# Editing a helical minibinder against an AbiEii toxin

The site considered here poses a problem of mixed chemistry: nonpolar patches lie among acidic and basic side chains, so a binder must cover the former while placing its own charges among the latter. The target is the nucleotidyl transferase AbiEii toxin of a type IV toxin–antitoxin system from Micromonosporaceae. All structures and binding outcomes below are computer predictions, and none has been measured.

Target sequence: MEYHARVARVALAAASDYGFALAGGQALIAHGVVSRPTSDIDLFTDRDDGVRDAAETVAAALARAGFDVTEVAETAELFDGFDHSMAEFEIHDADSADSAVRLQLVRFDRDRPPVLLEIGPVLHLDDLIGMKVAALAARAEPRDFIDVAAALDRYGRDRLVALGMRADPALTPSELADAVRRLDRMPDEVFHLYGLGTTENAGEIAAVRRAFEDWPRH

Starting binder sequence: MTEEKLEKILEILEEMLEHNNEILDFISKNPDNRADIVKELEFRSNRVFYAFQQVRREERKREKR

The two are predicted to dock like this:
Amino acid sequence: MEYHARVARVALAAASDYGFALAGGQALIAHGVVSRPTSDIDLFTDRDDGVRDAAETVAAALARAGFDVTEVAETAELFDGFDHSMAEFEIHDADSADSAVRLQLVRFDRDRPPVLLEIGPVLHLDDLIGMKVAALAARAEPRDFIDVAAALDRYGRDRLVALGMRADPALTPSELADAVRRLDRMPDEVFHLYGLGTTENAGEIAAVRRAFEDWPRH
Amino acid sequence: MTEEKLEKILEILEEMLEHNNEILDFISKNPDNRADIVKELEFRSNRVFYAFQQVRREERKREKR
Repeated sequence: MEYHARVARVALAAASDYGFALAGGQALIAHGVVSRPTSDIDLFTDRDDGVRDAAETVAAALARAGFDVTEVAETAELFDGFDHSMAEFEIHDADSADSAVRLQLVRFDRDRPPVLLEIGPVLHLDDLIGMKVAALAARAEPRDFIDVAAALDRYGRDRLVALGMRADPALTPSELADAVRRLDRMPDEVFHLYGLGTTENAGEIAAVRRAFEDWPRH
Repeated sequence: MTEEKLEKILEILEEMLEHNNEILDFISKNPDNRADIVKELEFRSNRVFYAFQQVRREERKREKR
């Protein structure tokens, strides 16, 4: 399963002329903010064009590196023109029957230039955290609470919220309150899917819930 | 695309994100093959969230004239 890193390096190198940087959960891992499992590779650019050209370049580079690459059709099916803002791939190692790696190339606003880390260009942590707060508000998934809670000591609540509102200027306090009420209703079992609540991690779910105790519910 | 169409798309995307959470809740109580299902749901959820953000960006651009 070390091929996640191989795929990410090949894709980043191929997409660099289009302004792409590593984002999402893999970028949080690269910054040392989280250690939870994540399976997808997300690359972001803030440029309004070039996603389709980058997708062609990345697919070709991955094929040359020995991967079996299939573009996912569902992107184009969501609404007309979205495939100019996003491209998606399923990637298999052509020499083995390993599980597919999923790659997403996404157009997304940023405030800071990417930073260069060992794996390549990575989204600035401020932009990553802002996107995670926006994701928490919009979808309220267990991974979003885990990731934002991990950033809380570094940023504090007010700065986290401000970064989220920069990432999504339409974000409202009501949307955040709705998301936090969803956390209150989540069973502990859903966090087991992300490695929390094992014998070694028995207190981690409670710590995530405590991180949001003073967030408004209204 | 019109403002009315953008709002309808946004409502559909919000509903899709809610359904994703319902599926996560359901599979959290099923021990077999959960890792593979979670990977599929995360990939789908990313797509829908990124689409949601693109629609909200388009709405902001139209509101600014």

The binder has 65 residues in two helices, the second making most of the contacts. Each step edits the binder and compares the result with the baseline, the best design up to that point.

## 1. Positions 18, 20, 56 and 57

With Glu18→Arg, Asn20→His, Arg56→Lys and Arg57→Ser, predicted affinity is lower, and the starting design remains the baseline. Binder Arg56 forms salt bridges with target Asp168 and Glu175 and a hydrogen bond to the Ala170 backbone; lysine keeps only Asp168. Ser57 replaces salt bridges to target Asp48 and Asp109 with a hydrogen bond to Asp109. Position 18 loses its pairing with target Arg182, and His20 makes no lasting contact. The lost charge pairs plausibly explain the decline, though no single edit can be blamed.

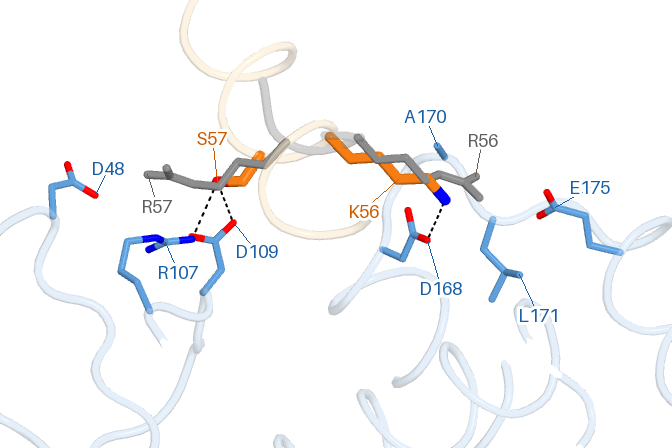
Arg56→Lys and Arg57→Ser near target Asp48, Asp109, Asp168 and Glu175, with old side chains in gray, new ones in orange and target residues in blue. These views use one predicted model apiece and draw its polar contacts as dashes; the text counts only contacts that most of the models share.

## 2. Position 47

Arg47→Lys is predicted to be tolerated, without improving on the baseline. Both side chains, on the second helix, pair with target Glu88 and lie against Leu78 and Met86; lysine exchanges a contact with Glu74 for one with Phe82. A positive tip on a long aliphatic stem seems sufficient here.

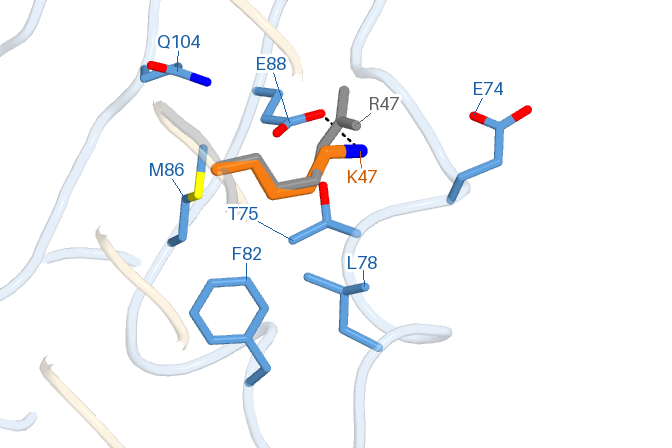
Arg47→Lys beside target Glu74, Leu78, Phe82, Met86 and Glu88.

## 3. Position 39

Lys39→Arg leaves predicted affinity essentially unchanged and is not kept. The binder's lysine rests against target Ser39, whereas arginine only grazes Ser39, Asp40 and Arg102. Neither forms a salt bridge, which may be why the choice matters little.

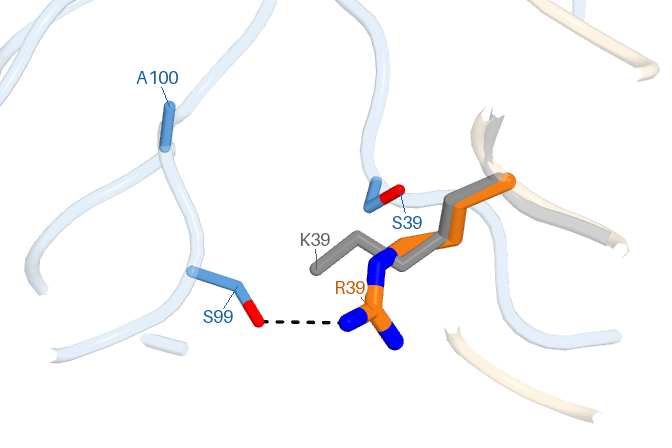
Lys39→Arg near target Ser39, Ser99 and Ala100.

## 4. Position 52

The Phe52→Tyr variant is predicted to bind more tightly and becomes the baseline. Either ring, on the second helix, lies against target Ala138, and the added hydroxyl shows no new hydrogen bond. Elsewhere, an unfavorable approach of binder Glu14 to target Glu175 disappears, but so does the salt bridge from binder Arg60 to target Asp109. The contacts do not clearly explain the gain.

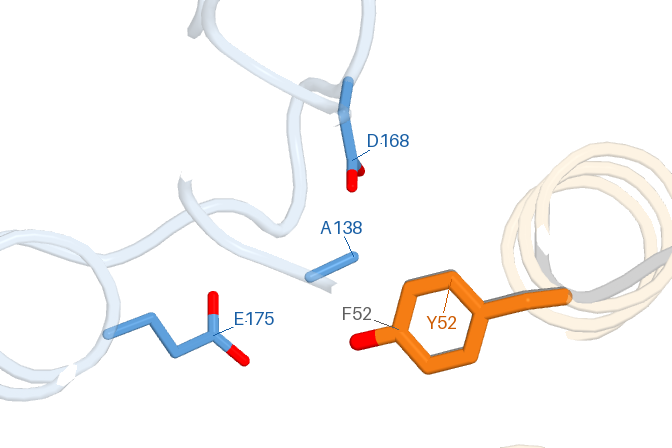
Phe52→Tyr with target Ala138, Asp168 and Glu175.

## 5. Positions 28, 35, 42 and 46

Together, Ser28→Ala, Ala35→Leu, Glu42→Asp and Asn46→Asp give higher predicted affinity, and all four join Tyr52 in the baseline. Binder Asp42 keeps the backbone hydrogen bond to target Arg143, adds a salt bridge to it and hydrogen-bonds to Tyr194. At position 46, hydrogen bonds to target Gln104, Arg139 and Arg143 give way to salt bridges with both arginines. Ala28 covers target Glu189, Val190 and Leu193 as serine did, and Leu35 just reaches Leu193.

Pairing the two arginines probably outweighs the cost of placing the new carboxylates near target Glu141 and Asp40, but the edits are not tested separately.

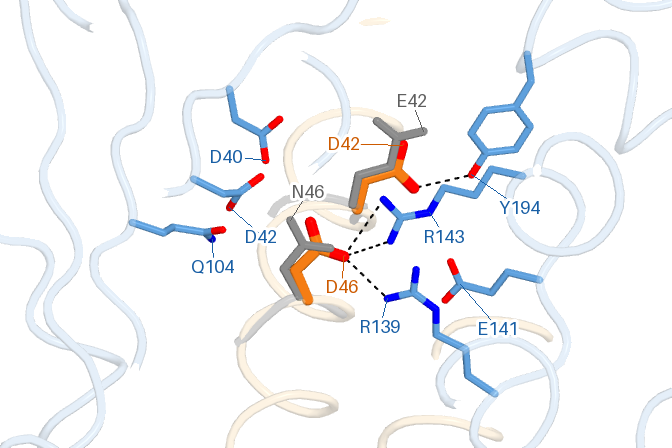
Glu42→Asp and Asn46→Asp among target Asp40, Arg139, Glu141, Arg143 and Tyr194.

## 6. Positions 21, 43, 49 and 50

The combination of Asn21→Tyr, Phe43→Lys, Phe49→Met and Tyr50→Glu is predicted to be damaging and is discarded. Binder Tyr21 trades hydrogen bonds to the backbone of target Arg139 and Ala140 for packing on Pro142, Arg182 and Met186. Lys43 abandons target Asp40 and Arg102, and Met49 loses Met131 and Ala134 while gaining Arg139. Glu50 retains target Met86 and Val106 but not Phe44 or Phe108. Removing three aromatic rings and putting an acid into a largely nonpolar pocket could each contribute.

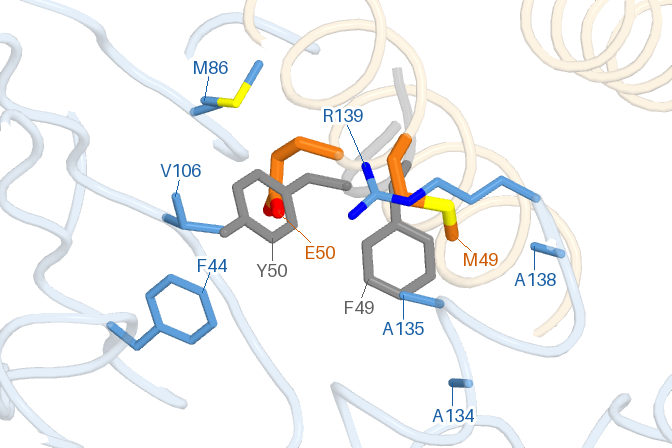
Tyr50→Glu and Phe49→Met against target Phe44, Met86, Val106, Ala135 and Ala138.

## 7. Positions 16, 18, 49 and 50

Predicted affinity is much lower after Met16→Phe, Glu18→Gln, Phe49→Tyr and Tyr50→Lys, so none is kept. On the first helix, Phe16 loses target Leu78 and Gln18 has no partner. Binder Tyr49 hydrogen-bonds to the backbone of target Ala135 but loses Met131. Lys50 preserves the pocket contacts and adds a salt bridge to target Asp42 and a hydrogen bond to Gln104. Burying polar groups may cost more than these bonds return, although the contacts do not account for so large a drop.

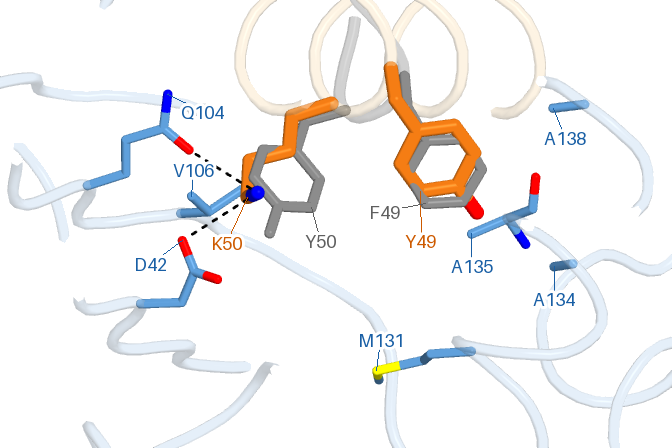
Tyr50→Lys and Phe49→Tyr near target Asp42, Gln104, Met131 and Ala135.

## 8. Positions 27, 31, 39 and 50

Ile27→Val, Pro31→Ala, Lys39→His and Tyr50→Phe are predicted to be neutral as a set, and the baseline stands. Binder Phe50 meets target Phe44, Met86, Val106 and Phe108 just as tyrosine does. Val27 and His39 loosen contacts with target Leu193 and Ser39, respectively, suggesting that these contribute little. Position 31, in the binder's loop, stays clear of the target.

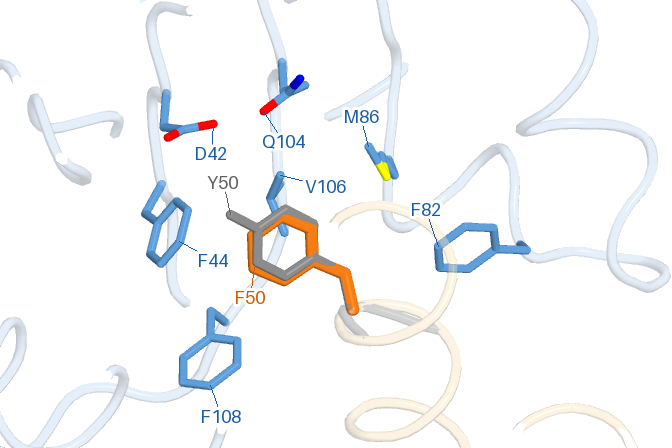
Tyr50→Phe among target Phe44, Met86, Val106 and Phe108.

## 9. Positions 20, 52, 57 and 60

A variant carrying Asn20→Glu, Tyr52→Val, Arg57→Asn and Arg60→Trp is predicted to bind more weakly and is set aside. Binder Val52 no longer reaches target Ala138. Asn57 gives up salt bridges to target Asp48 and Asp109, and Trp60 gives up those to Asp109 and Asp168 while still covering Pro169 and Ala170. Glu20, like asparagine, only brushes target Glu141. Leaving this acidic patch short of positive partners is a likely cause, along with the loss of the ring at 52.

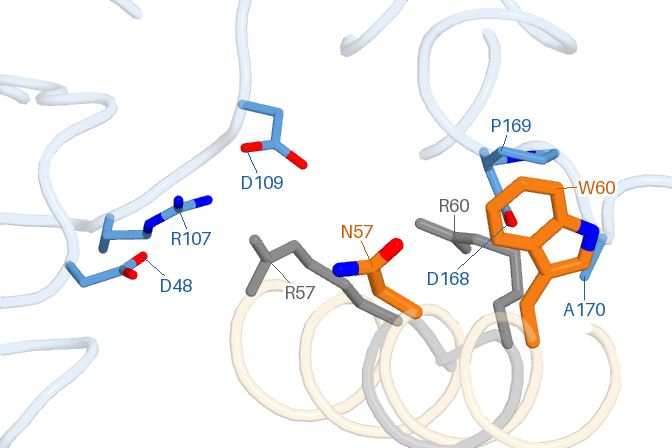
Arg60→Trp and Arg57→Asn near target Asp48, Asp109, Asp168 and Pro169.

## 10. Position 17

Leu17→Phe makes no appreciable difference to predicted affinity, so leucine stays. Both residues extend from the first helix onto target Ala138 and Arg139. The larger ring apparently fits but finds no further partner.

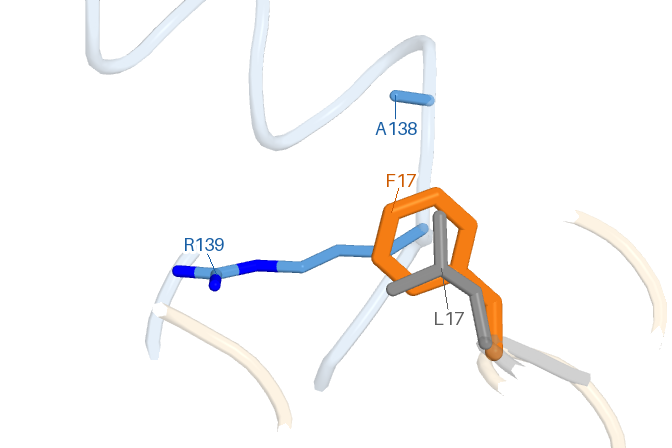
Leu17→Phe against target Ala138 and Arg139.

## 11. Positions 13, 25, 50 and 51

Leu13→Met, Asp25→Glu, Tyr50→Arg and Ala51→Ser are predicted to be tolerated together but are not adopted. Binder Arg50 keeps target Phe44, Met86 and Val106, loses Phe108, and bonds with target Asp42 and Gln104. Glu25 gains a salt bridge to target Arg182. Ser51 keeps target Phe82 but loses Phe79, and Met13 remains marginal. Polar gains may offset lost packing here. The pocket appears able to accept a cation, which cautions against blaming step 7 on Lys50 alone.

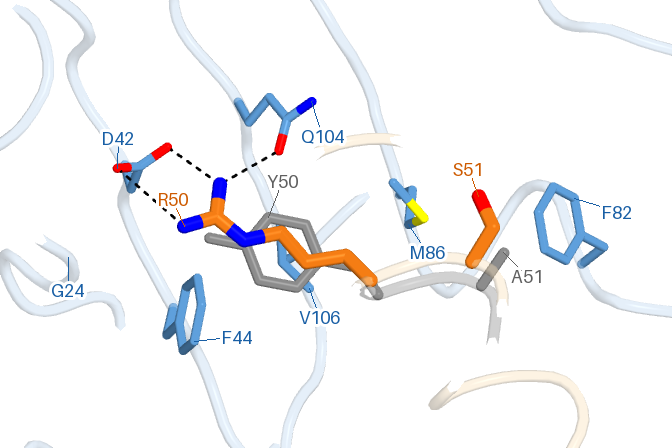
Tyr50→Arg and Ala51→Ser near target Asp42, Phe44, Phe82, Met86 and Gln104.

## 12. Positions 20, 42, 46 and 51

Asn20→Lys, Asp42→Tyr, Asp46→Gln and Ala51→Lys are predicted to be severely damaging, and the baseline is retained. The variant cannot be placed reliably on the target, so its contacts are unknown. It lacks both aspartates that pair with target Arg139 and Arg143, and it puts a long, charged side chain where binder Ala51 meets target Phe79 and Phe82. Either change could disrupt the interface; position 20 is only peripheral in the baseline.

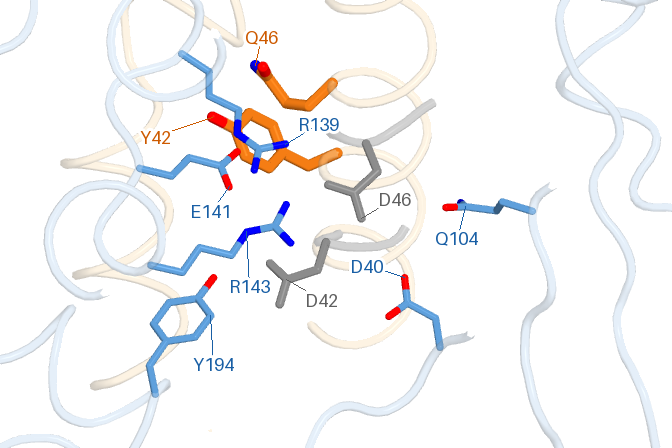
Asp42→Tyr and Asp46→Gln, with the variant laid onto the baseline's pose, near target Arg139, Arg143 and Tyr194.

## 13. Position 58

Predicted affinity holds steady with Glu58→Leu, which is not carried forward. Neither side chain engages the target from this position late in the second helix. A salt bridge appears between binder Lys61 and target Asp48, without evident benefit.

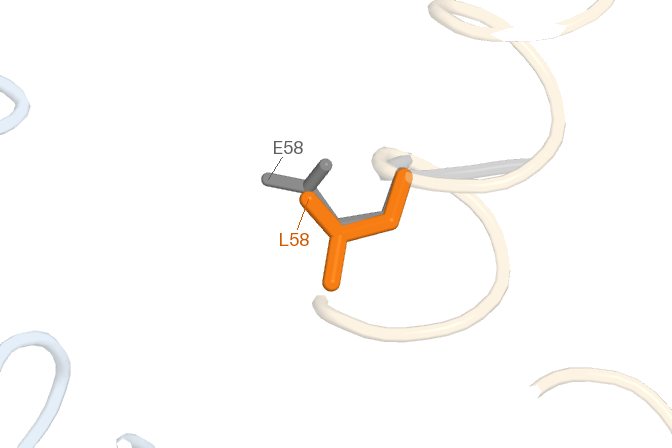
Glu58→Leu, with no target residue close enough to be drawn.

## 14. Position 50

Tyr50→Phe, now on its own, is predicted to bind about as tightly as the baseline, which keeps its tyrosine. Packing against target Phe44, Met86, Val106 and Phe108 is unchanged. In agreement with step 8, the hydroxyl appears dispensable.

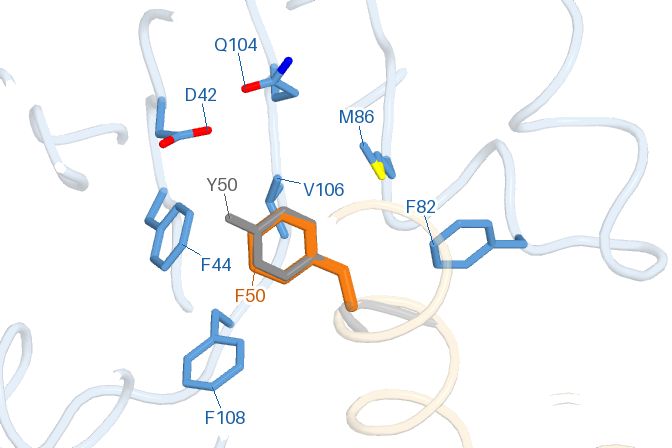
Tyr50→Phe within the pocket of target Phe44, Met86, Val106 and Phe108.

## 15. Position 25

In isolation, Asp25→Glu is predicted to be neutral and is not retained. Aspartate on the first helix only skims target Pro187 and Val190, whereas the longer glutamate rests on Pro187 and reaches Arg182 to form a salt bridge. A pair at the rim may gain little over interaction with water, and binder Ile27 meanwhile loses target Leu193.

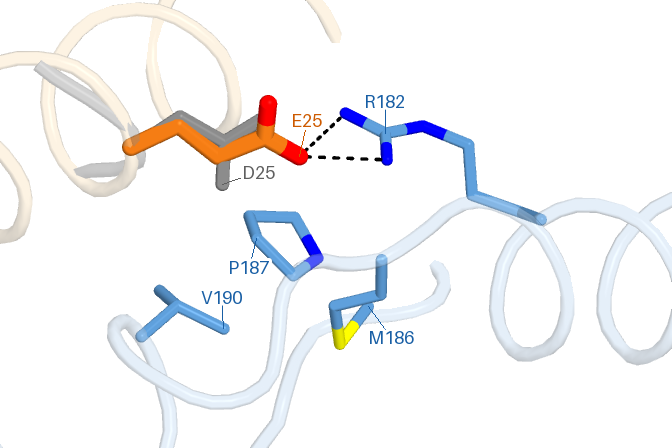
Asp25→Glu near target Arg182, Pro187 and Val190.

## 16. Positions 24, 27, 55 and 56

With Leu24→Val, Ile27→Val, Val55→Gly and Arg56→Lys, the binder is predicted to bind far more weakly, and the edits are dropped. The two new valines have little or no contact around target Leu193, though Val27 is tolerated in step 8. Binder Gly55 largely releases target Phe79 and may also destabilize the helix. Lys56 again keeps target Asp168 but loses Glu175 and Ala170. These losses probably compound one another.

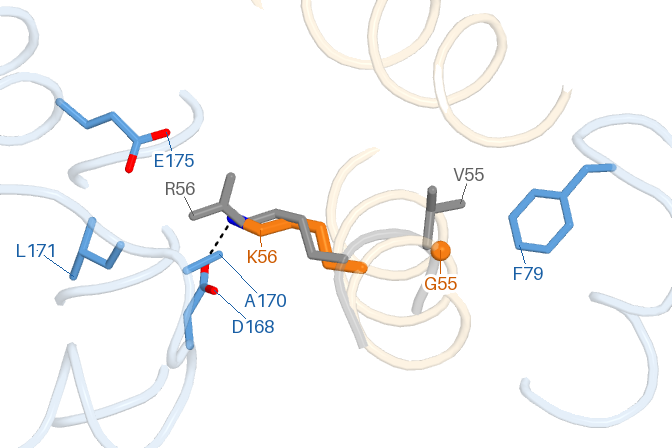
Arg56→Lys and Val55→Gly near target Phe79, Asp168, Ala170 and Glu175.

## 17. Positions 9, 45, 51 and 56

Ile9→Phe, Ser45→Gly, Ala51→Met and Arg56→Phe give much lower predicted affinity and are not kept. Binder Phe56 loses all of arginine's contacts with target Asp168, Ala170 and Glu175. Gly45 removes hydrogen bonds to target Arg139 and Glu141. Met51 shifts from target Phe79 to Leu78 while keeping Phe82, and Phe9 adds Leu78 to its contact with Phe79. The extra nonpolar contact seems unable to replace the lost polar bonds.

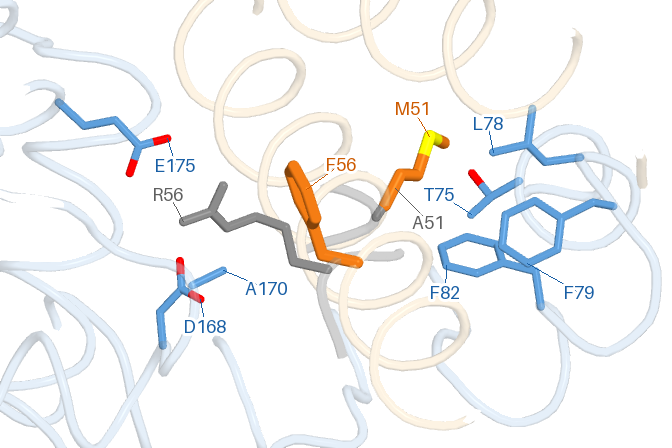
Arg56→Phe and Ala51→Met near target Leu78, Phe79, Phe82, Asp168 and Glu175.

## The resulting design

The best design is that of step 5, carrying Ser28→Ala, Ala35→Leu, Glu42→Asp, Asn46→Asp and Phe52→Tyr. Its interface is modelled with confidence, and its predicted affinity is higher than that of the starting binder.

Final binder sequence: MTEEKLEKILEILEEMLEHNNEILDFIAKNPDNRLDIVKELDFRSDRVFYAYQQVRREERKREKR

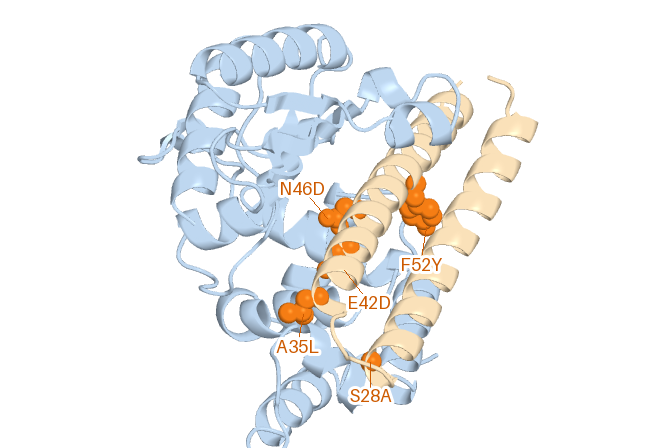
The final complex, with the target in pale blue, the binder in pale orange and side chains that differ from the start as orange spheres.

## What the target asks of a binder

The predictions favor a second helix whose charges complement the site: aspartates at binder positions 42 and 46 facing target Arg139 and Arg143, and arginines at 56, 57 and 60 facing target Asp48, Asp109, Asp168 and Glu175. Every variant replacing Arg56, even with lysine, is predicted to bind more weakly, although each carries other edits. Binder position 47 accepts either arginine or lysine opposite target Glu88.

Between the charged patches, the predictions favor binder Phe49 against target Met131, Ala134, Ala135 and Ala138, and tyrosine at 52, the only edit predicted to be advantageous on its own. Position 50 takes tyrosine or phenylalanine, and arginine in one combination. A small residue at binder position 51 and valine at 55 suit target Phe79 and Phe82, while binder Asn21 and Ser45 supply hydrogen bonds around target Arg139.

Mostly on the evidence of combined edits, the predictions argue against removing the central charge pairs, introducing glycine into the second helix, enlarging position 51 or placing an acid at 50. The substitutions tried at binder positions 17, 25, 39 and 58 bring no predicted gain, even when a new salt bridge forms.